Q: The target is a thioredoxin from the Terrabacteria group: MLKAYEGQDFNEVIGQDRFVLVDFFATWCGPCKMLMPQLEALSEEQKDVPMVKVDIDNYRALAKETYGITSVPTLVLFKDGVEVGRQSGFAPKENVWKWIQSFK
The starting binder is a nanobody, numbered sequentially along its chain: QVQLVESGGRLVQTGGSLRLSCAASGDTSSILFMGWFRQAPGKEREFVAAINWSTGITYYADSVAGRFTISRDNAKNTVALQMNSLKPEDTAIYYCAALGDDHYSIDWDYWGQGTQVTVSS

Backbone model:
């Protein structure tokens, strides 16, 4: 399940599992809308990687100041609560999964 | 280069209505979105509304949905923000902004100087 971030302690969110994927998005972003069903499907297929979406217009300081997000969509992968990689733009779920696996 | 000029900010009473306008000039052929942000005293600037320039699809922050309407005038280079049922928390400087690239930057490219909206209780 691709869960919406609602303002919880973000360190707890990214530390909830060995790998956590975060999708930084905006509601006005067309490529973000294309990516969402890919991540929803992937999150159901690969339940060992929690997936969370963050609306950058509701959490601008977290996105911009804490994580240096400059464009949407941007995926950030956390391993044991530490960022290990990021990628921007649309990708199909198969490519996202290959990318995640490259850090295992 | 795109220049944006806002107008229409003023003092209104709670429950009142106000219409803001923004005129774009310069090289407007590459605009993807036009929209409105606002900044209340002591707070960070926040998204209010956007309109996709070519499709006319509109987007709203949750705090204004159902009360504010962004529209494009018949003249291609003007957008408006109709603000109804105004509340004191809507008090802010309202900025017109435009996004002109296709990699969807979270900081939009062009900004007006802002117009003050004050909602009295």
């Amino acid at each position: 399940m691709l869960k919406a971030y609602e303002g919880q302690d973000f360190n707890e969110v990214i530390g909830q599992d060995r790998f956590v994927l975060v999708d930084f998005f905006a509601t006005w972003c067309g490529p973000c809308k294309m990516l969402m069903p890919q991540l929803e499907a992937l999150s159901e297929e690969q339940k060992d990687v929690p997936m969370v979406k963050v609306d950058i217009d509701n959490y601008r300081a977290l996105a911009k100041e804490t994580y240096g997000i400059t464009s949407v969509p941007t995926l950030v992968l956390f391993k044991d609560g530490v960022e290990v990689g990021r990628q921007s733009g649309f990708a199909p779920k198969e490519n996202v999964w290959k990318w995640i696996q490259s850090f295992k | 280069q795109v220049q944006l000029v806002e107008s229409g900010g003023r003092l209104v009473q709670t429950g009142g209505s106000l219409r803001l306008s923004c005129a774009a000039s310069g090289d407007t052929s590459s605009i993807l979105f036009m929209g409105w942000f606002r900044q209340a005293p002591g707070k960070e600037r926040e998204f209010v509304a956007a309109i996709n320039w070519s499709t006319g699809i509109t987007y709203y922050a949750d705090s204004v949905a159902g009360r504010f309407t962004i529209s494009r005038d018949n003249a291609k280079n003007t957008v408006a923000l109709q603000m109804n049922s105004l509340k004191p928390e809507d008090t802010a400087i309202y900025y017109c902004a435009a996004l002109g690239d296709d990699h969807y930057s979270i900081d939009w490219d062009y900004w007006g100087q802002g117009t003050q909206v004050t909602v009295s209780s």
Where do they meet?

A: The target presents Trp28 and its neighbours, a loop from Ile69 to Val72, and a helix carrying Arg60 and Lys64. The binder's Phe33, Phe47, Tyr59, Leu99, Tyr104 and Trp108 gather around Trp28, while its CDR3 loop reaches the other two patches. All structures and outcomes here are computed, not measured. Each trial modifies the best design so far, called the template.

Q: The first trial is Tyr59→Gln + His103→Ile. In CDR2, Tyr59 lies against the target's Thr27 and Trp28; His103 in CDR3 grazes its Ser71 and Val72. Does this compromise binding?

A: Yes, in the prediction. Both replacements keep those neighbours, so the contacts don't explain it, and neither mutation can be blamed alone.

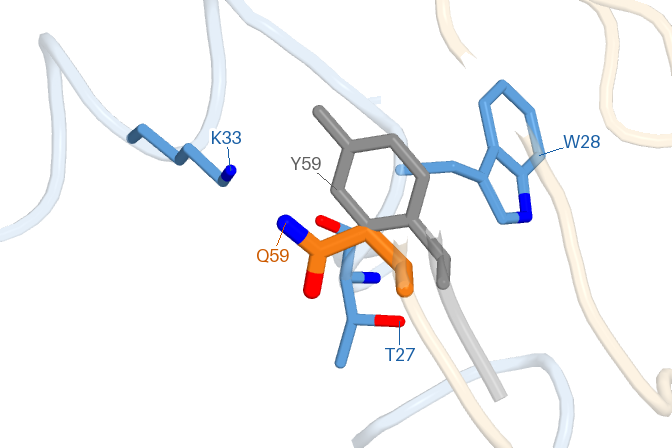
Tyr59→Gln beside Thr27, Trp28 and Lys33, with the old side chain gray, the new one orange and target residues blue. In every panel, a dashed line is a polar contact in that particular model; the discussion ignores those that don't recur across predictions.

Q: Phe33, in CDR1, rests on the target's Trp28. What's the outcome of Phe33→Arg + His103→Asn?

A: A predicted reduction. Arg33 only brushes Trp28 and Gly30, Asn103 stays peripheral, and the binder's Leu99 loses Trp28. A charged side chain may fit poorly in this hydrophobic cluster.

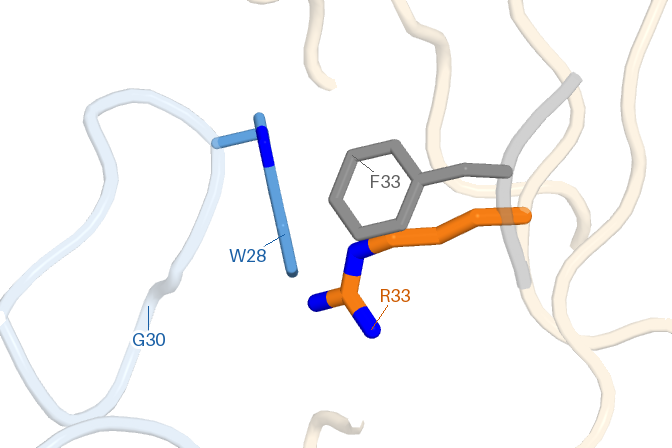
Phe33→Arg near the target's Trp28 and Gly30.

Q: Asp107, in CDR3, forms salt bridges with the target's Arg60 and Lys64. Does Asp107→Trp favour or disfavour binding?

A: It favours predicted binding and becomes the template. Trp107 lies against the target's Ile56, Arg60, Ala63 and Lys64 and hydrogen-bonds to the Ile69 backbone. The pose shifts: framework residues Phe37 and Phe47 gain contacts, while Tyr104 leaves the Trp28 patch. The added nonpolar contact probably outweighs the lost charge pairing.

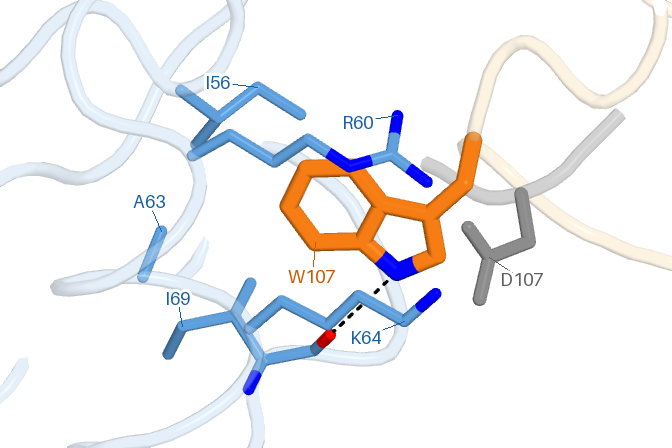
Asp107→Trp among the target's Ile56, Arg60, Ala63, Lys64 and Ile69.

Q: Does Tyr59→Leu, at the contact with the target's Thr27 and Trp28, compromise binding?

A: Yes, the modelled loss is large. Leu59 keeps Trp28 but loses Thr27, and hydrogen bonds to the target's Asp57 and Asn58 disappear elsewhere. Hydrophobicity alone seems insufficient without a broad, flat ring.

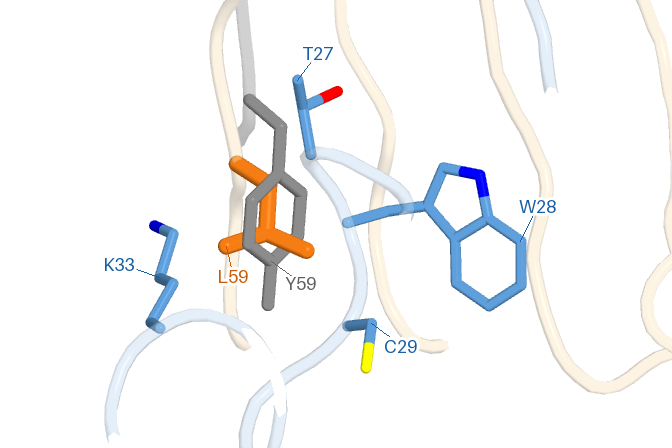
Tyr59→Leu near the target's Thr27, Trp28, Cys29 and Lys33.

Q: Neither Met34 in CDR1 nor Gly100 in CDR3 touches the target steadily. What comes of Met34→Ile + Gly100→Leu?

A: A predicted improvement, and both join the template. They still make no steady contact, but the binder's Asp109 gains a salt bridge with the target's Arg60. The effect may be indirect, through loop shape.

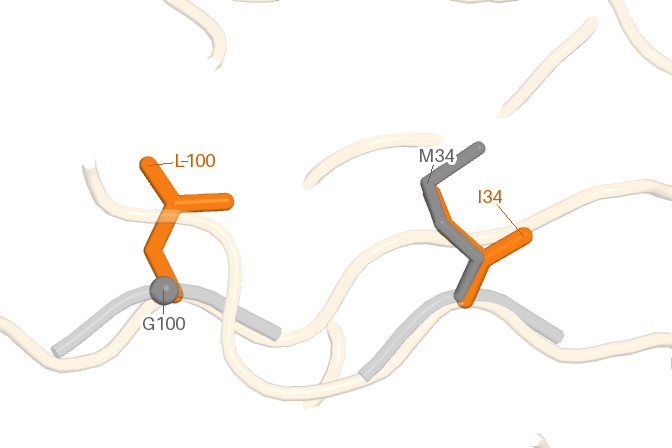
Met34→Ile and Gly100→Leu, with no target residue close enough to draw.

Q: Tyr59 now touches the target's Lys33 as well as Thr27 and Trp28. Does Tyr59→Phe favour or disfavour binding?

A: Neither, as modelled, so Tyr59 stays. Phe59 keeps the same partners, suggesting that the ring matters and the hydroxyl is dispensable.

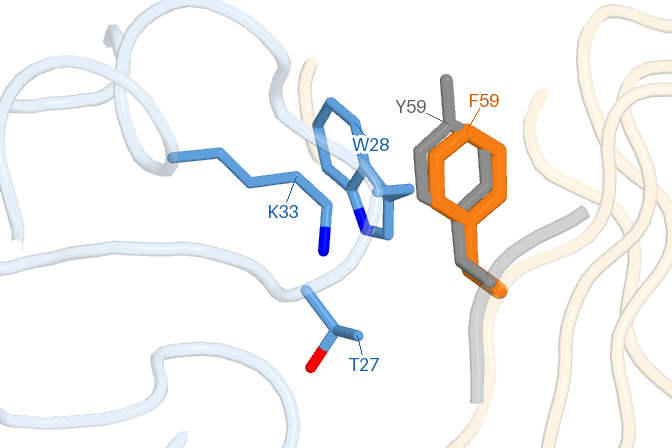
Tyr59→Phe beside the target's Thr27, Trp28 and Lys33.

Q: Trp107 covers the target's Ile56, Arg60, Ala63 and Lys64. Does the reversal Trp107→Asp compromise binding?

A: Yes, heavily, in the prediction. The salt bridges return and Tyr104 regains the target's Trp28 and Cys29, but the pose shift costs the framework its added contacts. In this template, charge pairing apparently cannot replace the indole's packing.

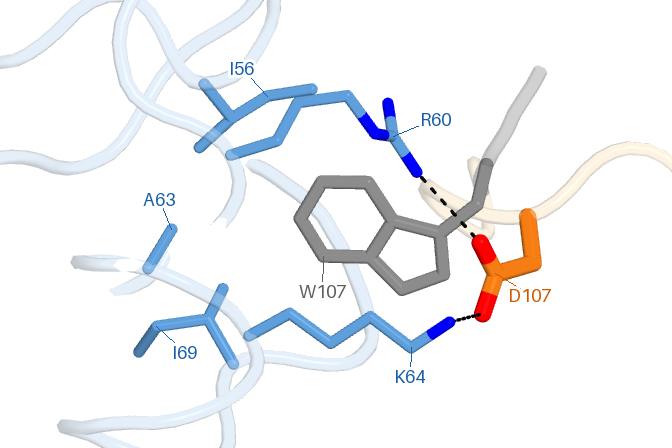
Trp107→Asp near the target's Ile56, Arg60, Ala63 and Lys64.

Q: Phe33 touches the target's Trp28, and Ile106 in CDR3 sits among its Trp28, Ile56 and Ile69 to Ser71. What's the outcome of Phe33→Leu + Ile106→Pro?

A: A large predicted reduction. Leu33 keeps Trp28, Pro106 trades Ile69 for Val72, and the binder's Phe47 and Tyr59 lose Thr27. Proline's constrained backbone may distort CDR3, though this pair doesn't isolate it.

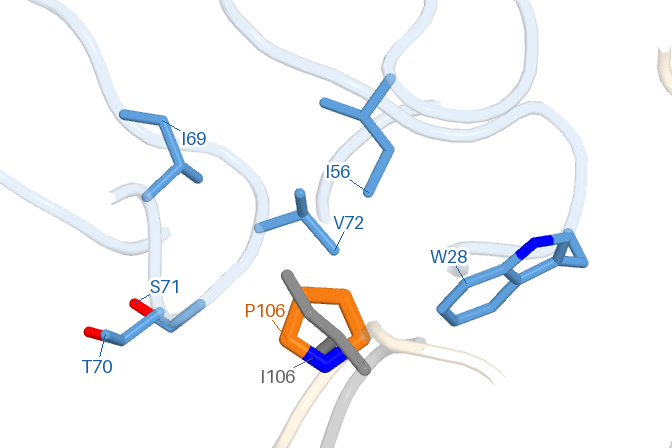
Ile106→Pro among the target's Trp28, Ile56 and Ile69 to Val72.

Q: Ser29, in CDR1, has no steady target contact. Does Ser29→Phe favour or disfavour binding?

A: Neither, by prediction, and it is not kept. The new ring finds no steady partner either.

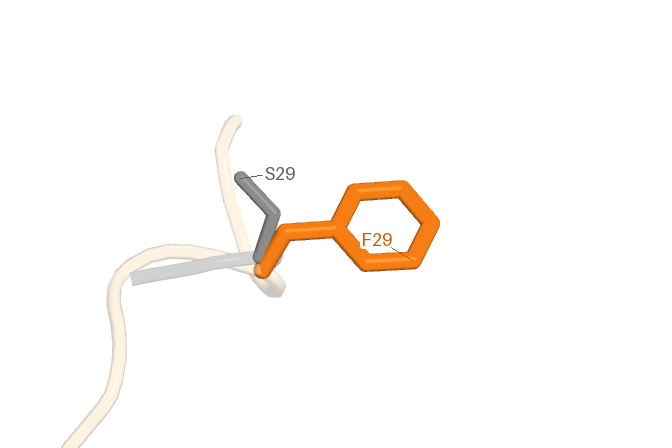
Ser29→Phe, with no target residue within drawing range.

Q: Does Ile106→Lys, at the contact with the target's Trp28, Ile56 and Ile69 to Ser71, compromise binding?

A: Yes, predicted binding falls sharply, and no reliable pose emerges. Burying a charge in this largely nonpolar pocket is probably costly.

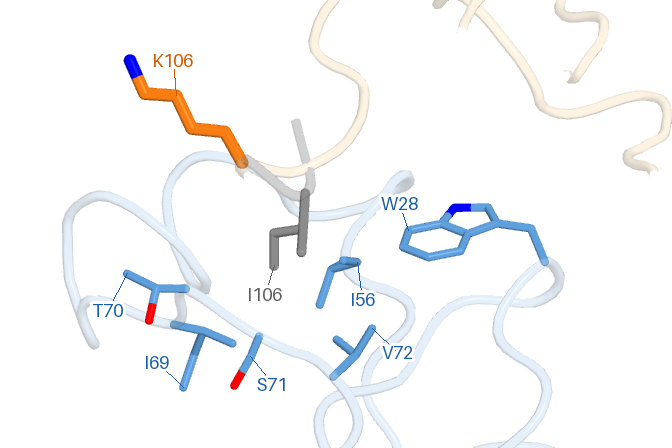
Ile106→Lys with the target's Trp28, Ile56 and Ile69 to Val72.

Q: In this template, Tyr104 in CDR3 only skims the target's Thr70. What's the outcome of Tyr104→Trp?

A: A predicted reduction. Trp104 also just skims Thr70, so the contacts offer no explanation.

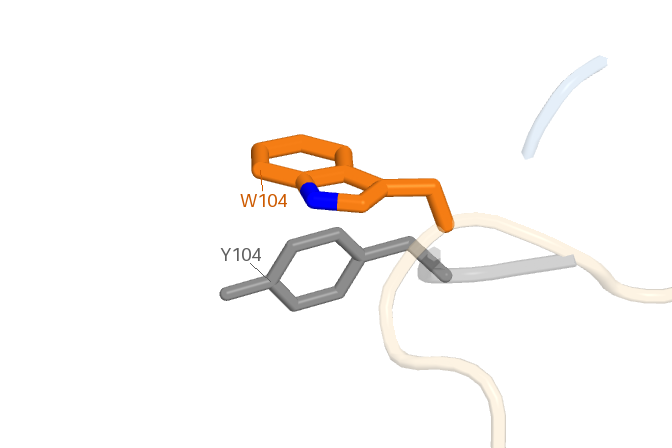
Tyr104→Trp, with no target residue near enough to show.

Q: Phe33 meets the target's Trp28, Asp102 in CDR3 has no steady partner, and Trp107 covers the patch around the target's Arg60. Does Phe33→Leu + Asp102→Arg + Trp107→Asp favour or disfavour binding?

A: It favours modelled binding, and all three enter the template. Leu33 keeps Trp28, Arg102 makes no steady contact, and Asp107 pairs with Arg60 and Lys64. The pose shifts, returning Tyr104 to the target's Trp28 and Cys29. Trp107→Asp alone was strongly unfavourable, so its effect seems to depend on its companions, whose shares can't be separated.

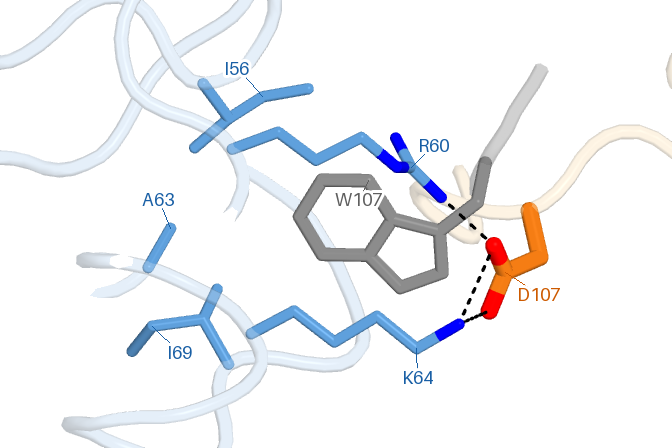
Trp107→Asp beside the target's Ile56, Arg60, Ala63 and Lys64.

Q: Leu33 now rests on the target's Trp28. Does Leu33→Trp compromise binding?

A: Yes, the computed drop is large. Despite its size, Trp33 hardly reaches Trp28. It may be too bulky to settle where leucine and phenylalanine fit.

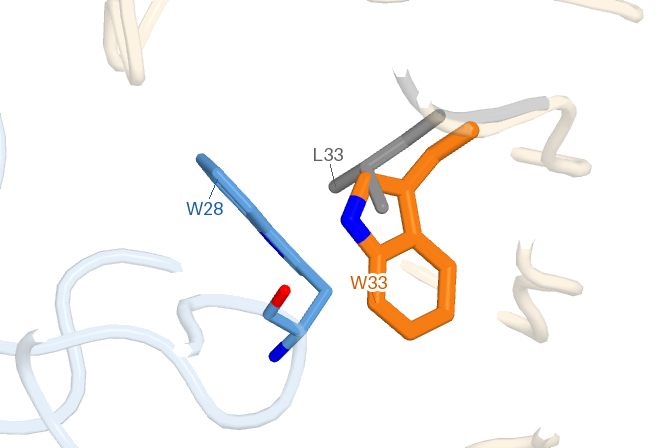
Leu33→Trp beside the target's Trp28.

Q: Tyr104 contacts the target's Trp28, Cys29, Pro31 and Val72; Ile106 its Ile56, Lys64 and Ile69 to Ser71; Asp107 its Arg60 and Lys64. What comes of Tyr104→Phe + Ile106→Leu + Asp107→Leu?

A: A large predicted reduction, with no dependable pose. Leucine cannot form Asp107's salt bridges, but any of the three mutations could contribute.

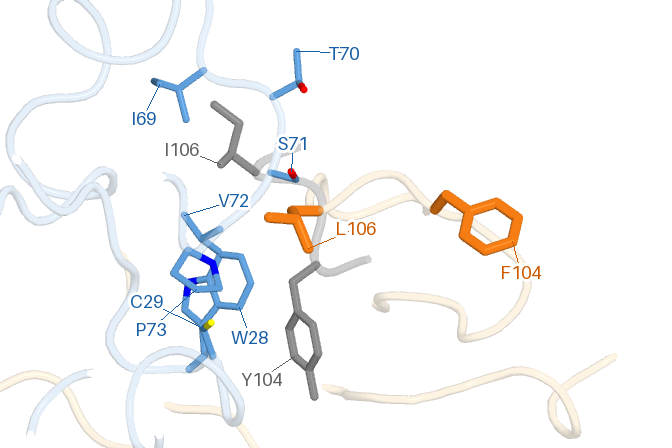
Ile106→Leu and Tyr104→Phe overlaid on the template's pose, near the target's Trp28, Cys29 and Ile69 to Pro73.

Q: Tyr59 and Tyr104 both touch the target's Trp28, and Tyr104's backbone hydrogen-bonds to its Val72. Does Tyr59→Val + Tyr104→Val favour or disfavour binding?

A: It strongly disfavours predicted binding. Val104 keeps the same partners and backbone bond, while Val59 loses the target's Lys33. Valines probably cover less surface than rings, even where the neighbours are unchanged.

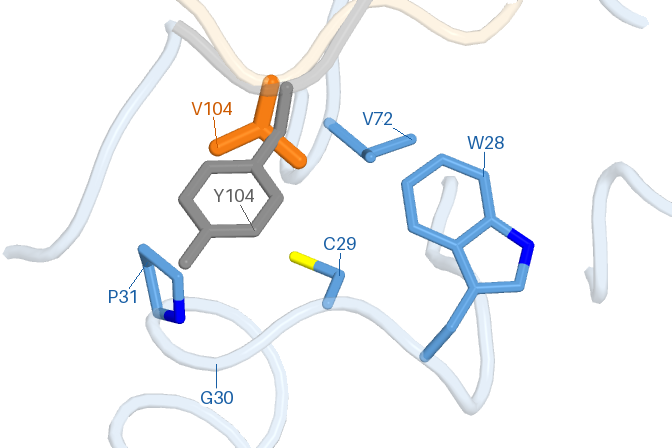
Tyr104→Val near the target's Trp28 to Pro31 and Val72.

Q: Besides sitting in its pocket, Ile106 makes backbone hydrogen bonds with the target's Arg60 and Thr70. Does Ile106→Leu alone compromise binding?

A: Yes, severely, as modelled. Leu106 keeps those bonds and most neighbours, losing only Lys64. That seems too little to explain the drop; isoleucine's branching next to the backbone may suit the pocket or the loop better.

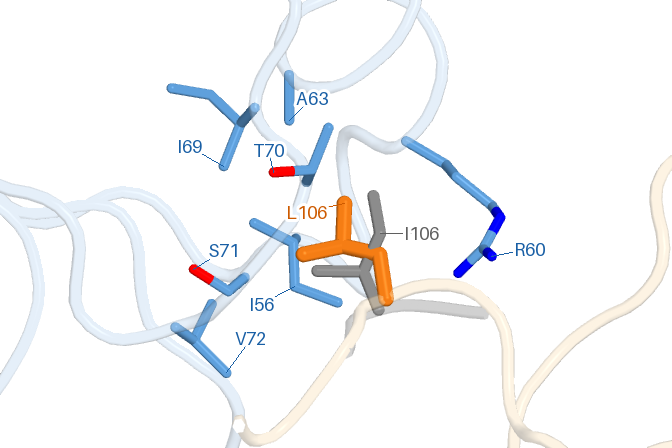
Ile106→Leu among the target's Ile56, Arg60, Ala63 and Ile69 to Val72.

Q: His103 grazes the target's Ser71 and Val72. What's the outcome of His103→Asn alone?

A: No meaningful predicted shift, so His103 stays. Asn103 is equally peripheral. This points to Phe33→Arg in the second trial's loss, although the template differed then.

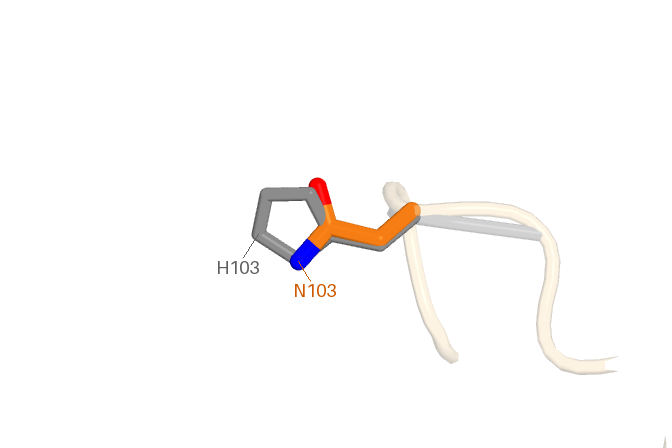
His103→Asn, with no target residue close enough to draw.

Q: Tyr59 and Ile106 hold the contacts just described, and Ser105 in CDR3 brushes the target's Trp28, Thr70 and Ser71. Does Tyr59→Gln + Ser105→Tyr + Ile106→Thr favour or disfavour binding?

A: It greatly disfavours binding in the prediction, leaving the pose uncertain. Polar residues replace two packing side chains and Tyr105 may crowd the loop, but no single cause is isolated.

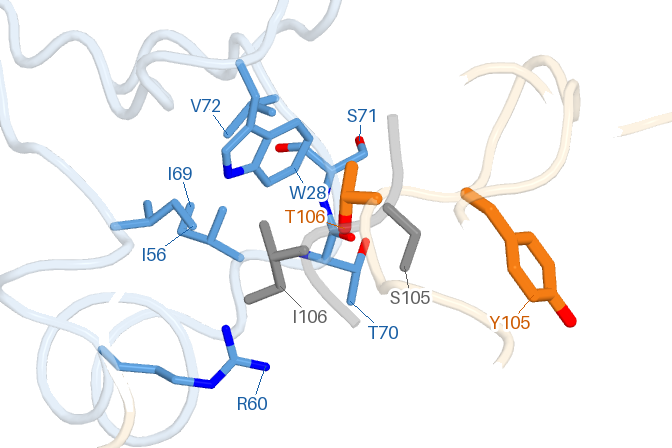
Ile106→Thr and Ser105→Tyr overlaid on the template's pose, near the target's Trp28, Ile56, Arg60 and Ile69 to Val72.

Q: Tyr104 and Trp108, both in CDR3, touch the target's Trp28, and Asp107 pairs with its Arg60 and Lys64. Does Tyr104→Phe + Asp107→Glu + Trp108→Ile compromise binding?

A: Yes, the predicted loss is large, and no pose is trustworthy. Removing the indole beside Trp28 or lengthening the acid could disturb the fit, as could losing Tyr104's hydroxyl.

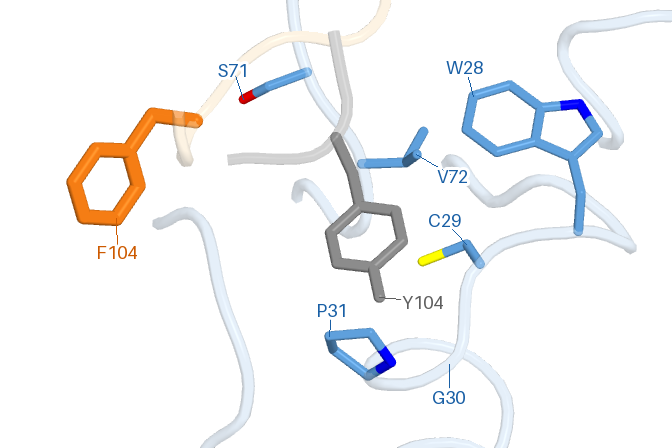
Tyr104→Phe overlaid on the template's pose, near the target's Trp28 to Pro31, Ser71 and Val72.

Q: Which design comes out best overall?

A: The twelfth trial's, carrying Phe33→Leu + Met34→Ile + Gly100→Leu + Asp102→Arg relative to the start. Its predicted binding is far better, with a confidently modelled interface: QVQLVESGGRLVQTGGSLRLSCAASGDTSSILLIGWFRQAPGKEREFVAAINWSTGITYYADSVAGRFTISRDNAKNTVALQMNSLKPEDTAIYYCAALLDRHYSIDWDYWGQGTQVTVSS

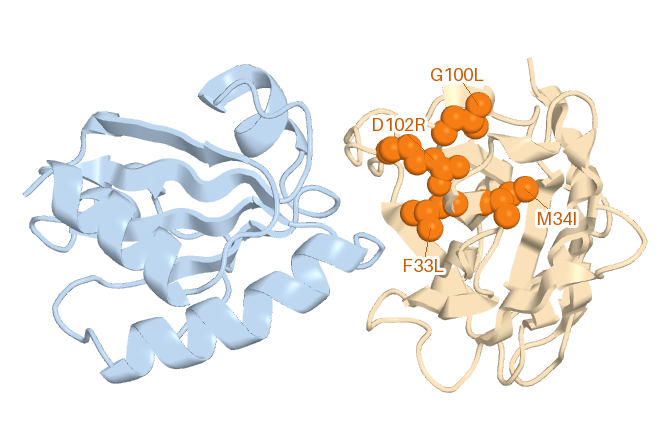
The final complex, with the target pale blue, the binder pale orange and side chains that differ from the start as orange spheres.

Q: What does this target want from a binder?

A: The predictions favour a hydrophobic enclosure for the target's Trp28, built from the binder's Leu33, Phe47, Tyr59, Leu99, Tyr104 and Trp108. Position 59 prefers an aromatic ring, tyrosine or phenylalanine. Position 33 accommodates leucine or phenylalanine, while tryptophan and probably arginine are best avoided.

In CDR3, they favour Tyr104 and Ile106, whose backbones bond to the target's Val72 and Thr70. Every design that replaces either fares worse, even with just leucine at 106. Position 107 can meet the target's Arg60 and Lys64 through aspartate's charge or tryptophan's packing, depending on the rest of the binder. Ile34, Leu100 and Arg102 arrive in favourable combinations without steady target contacts, so positions outside the interface deserve attention too.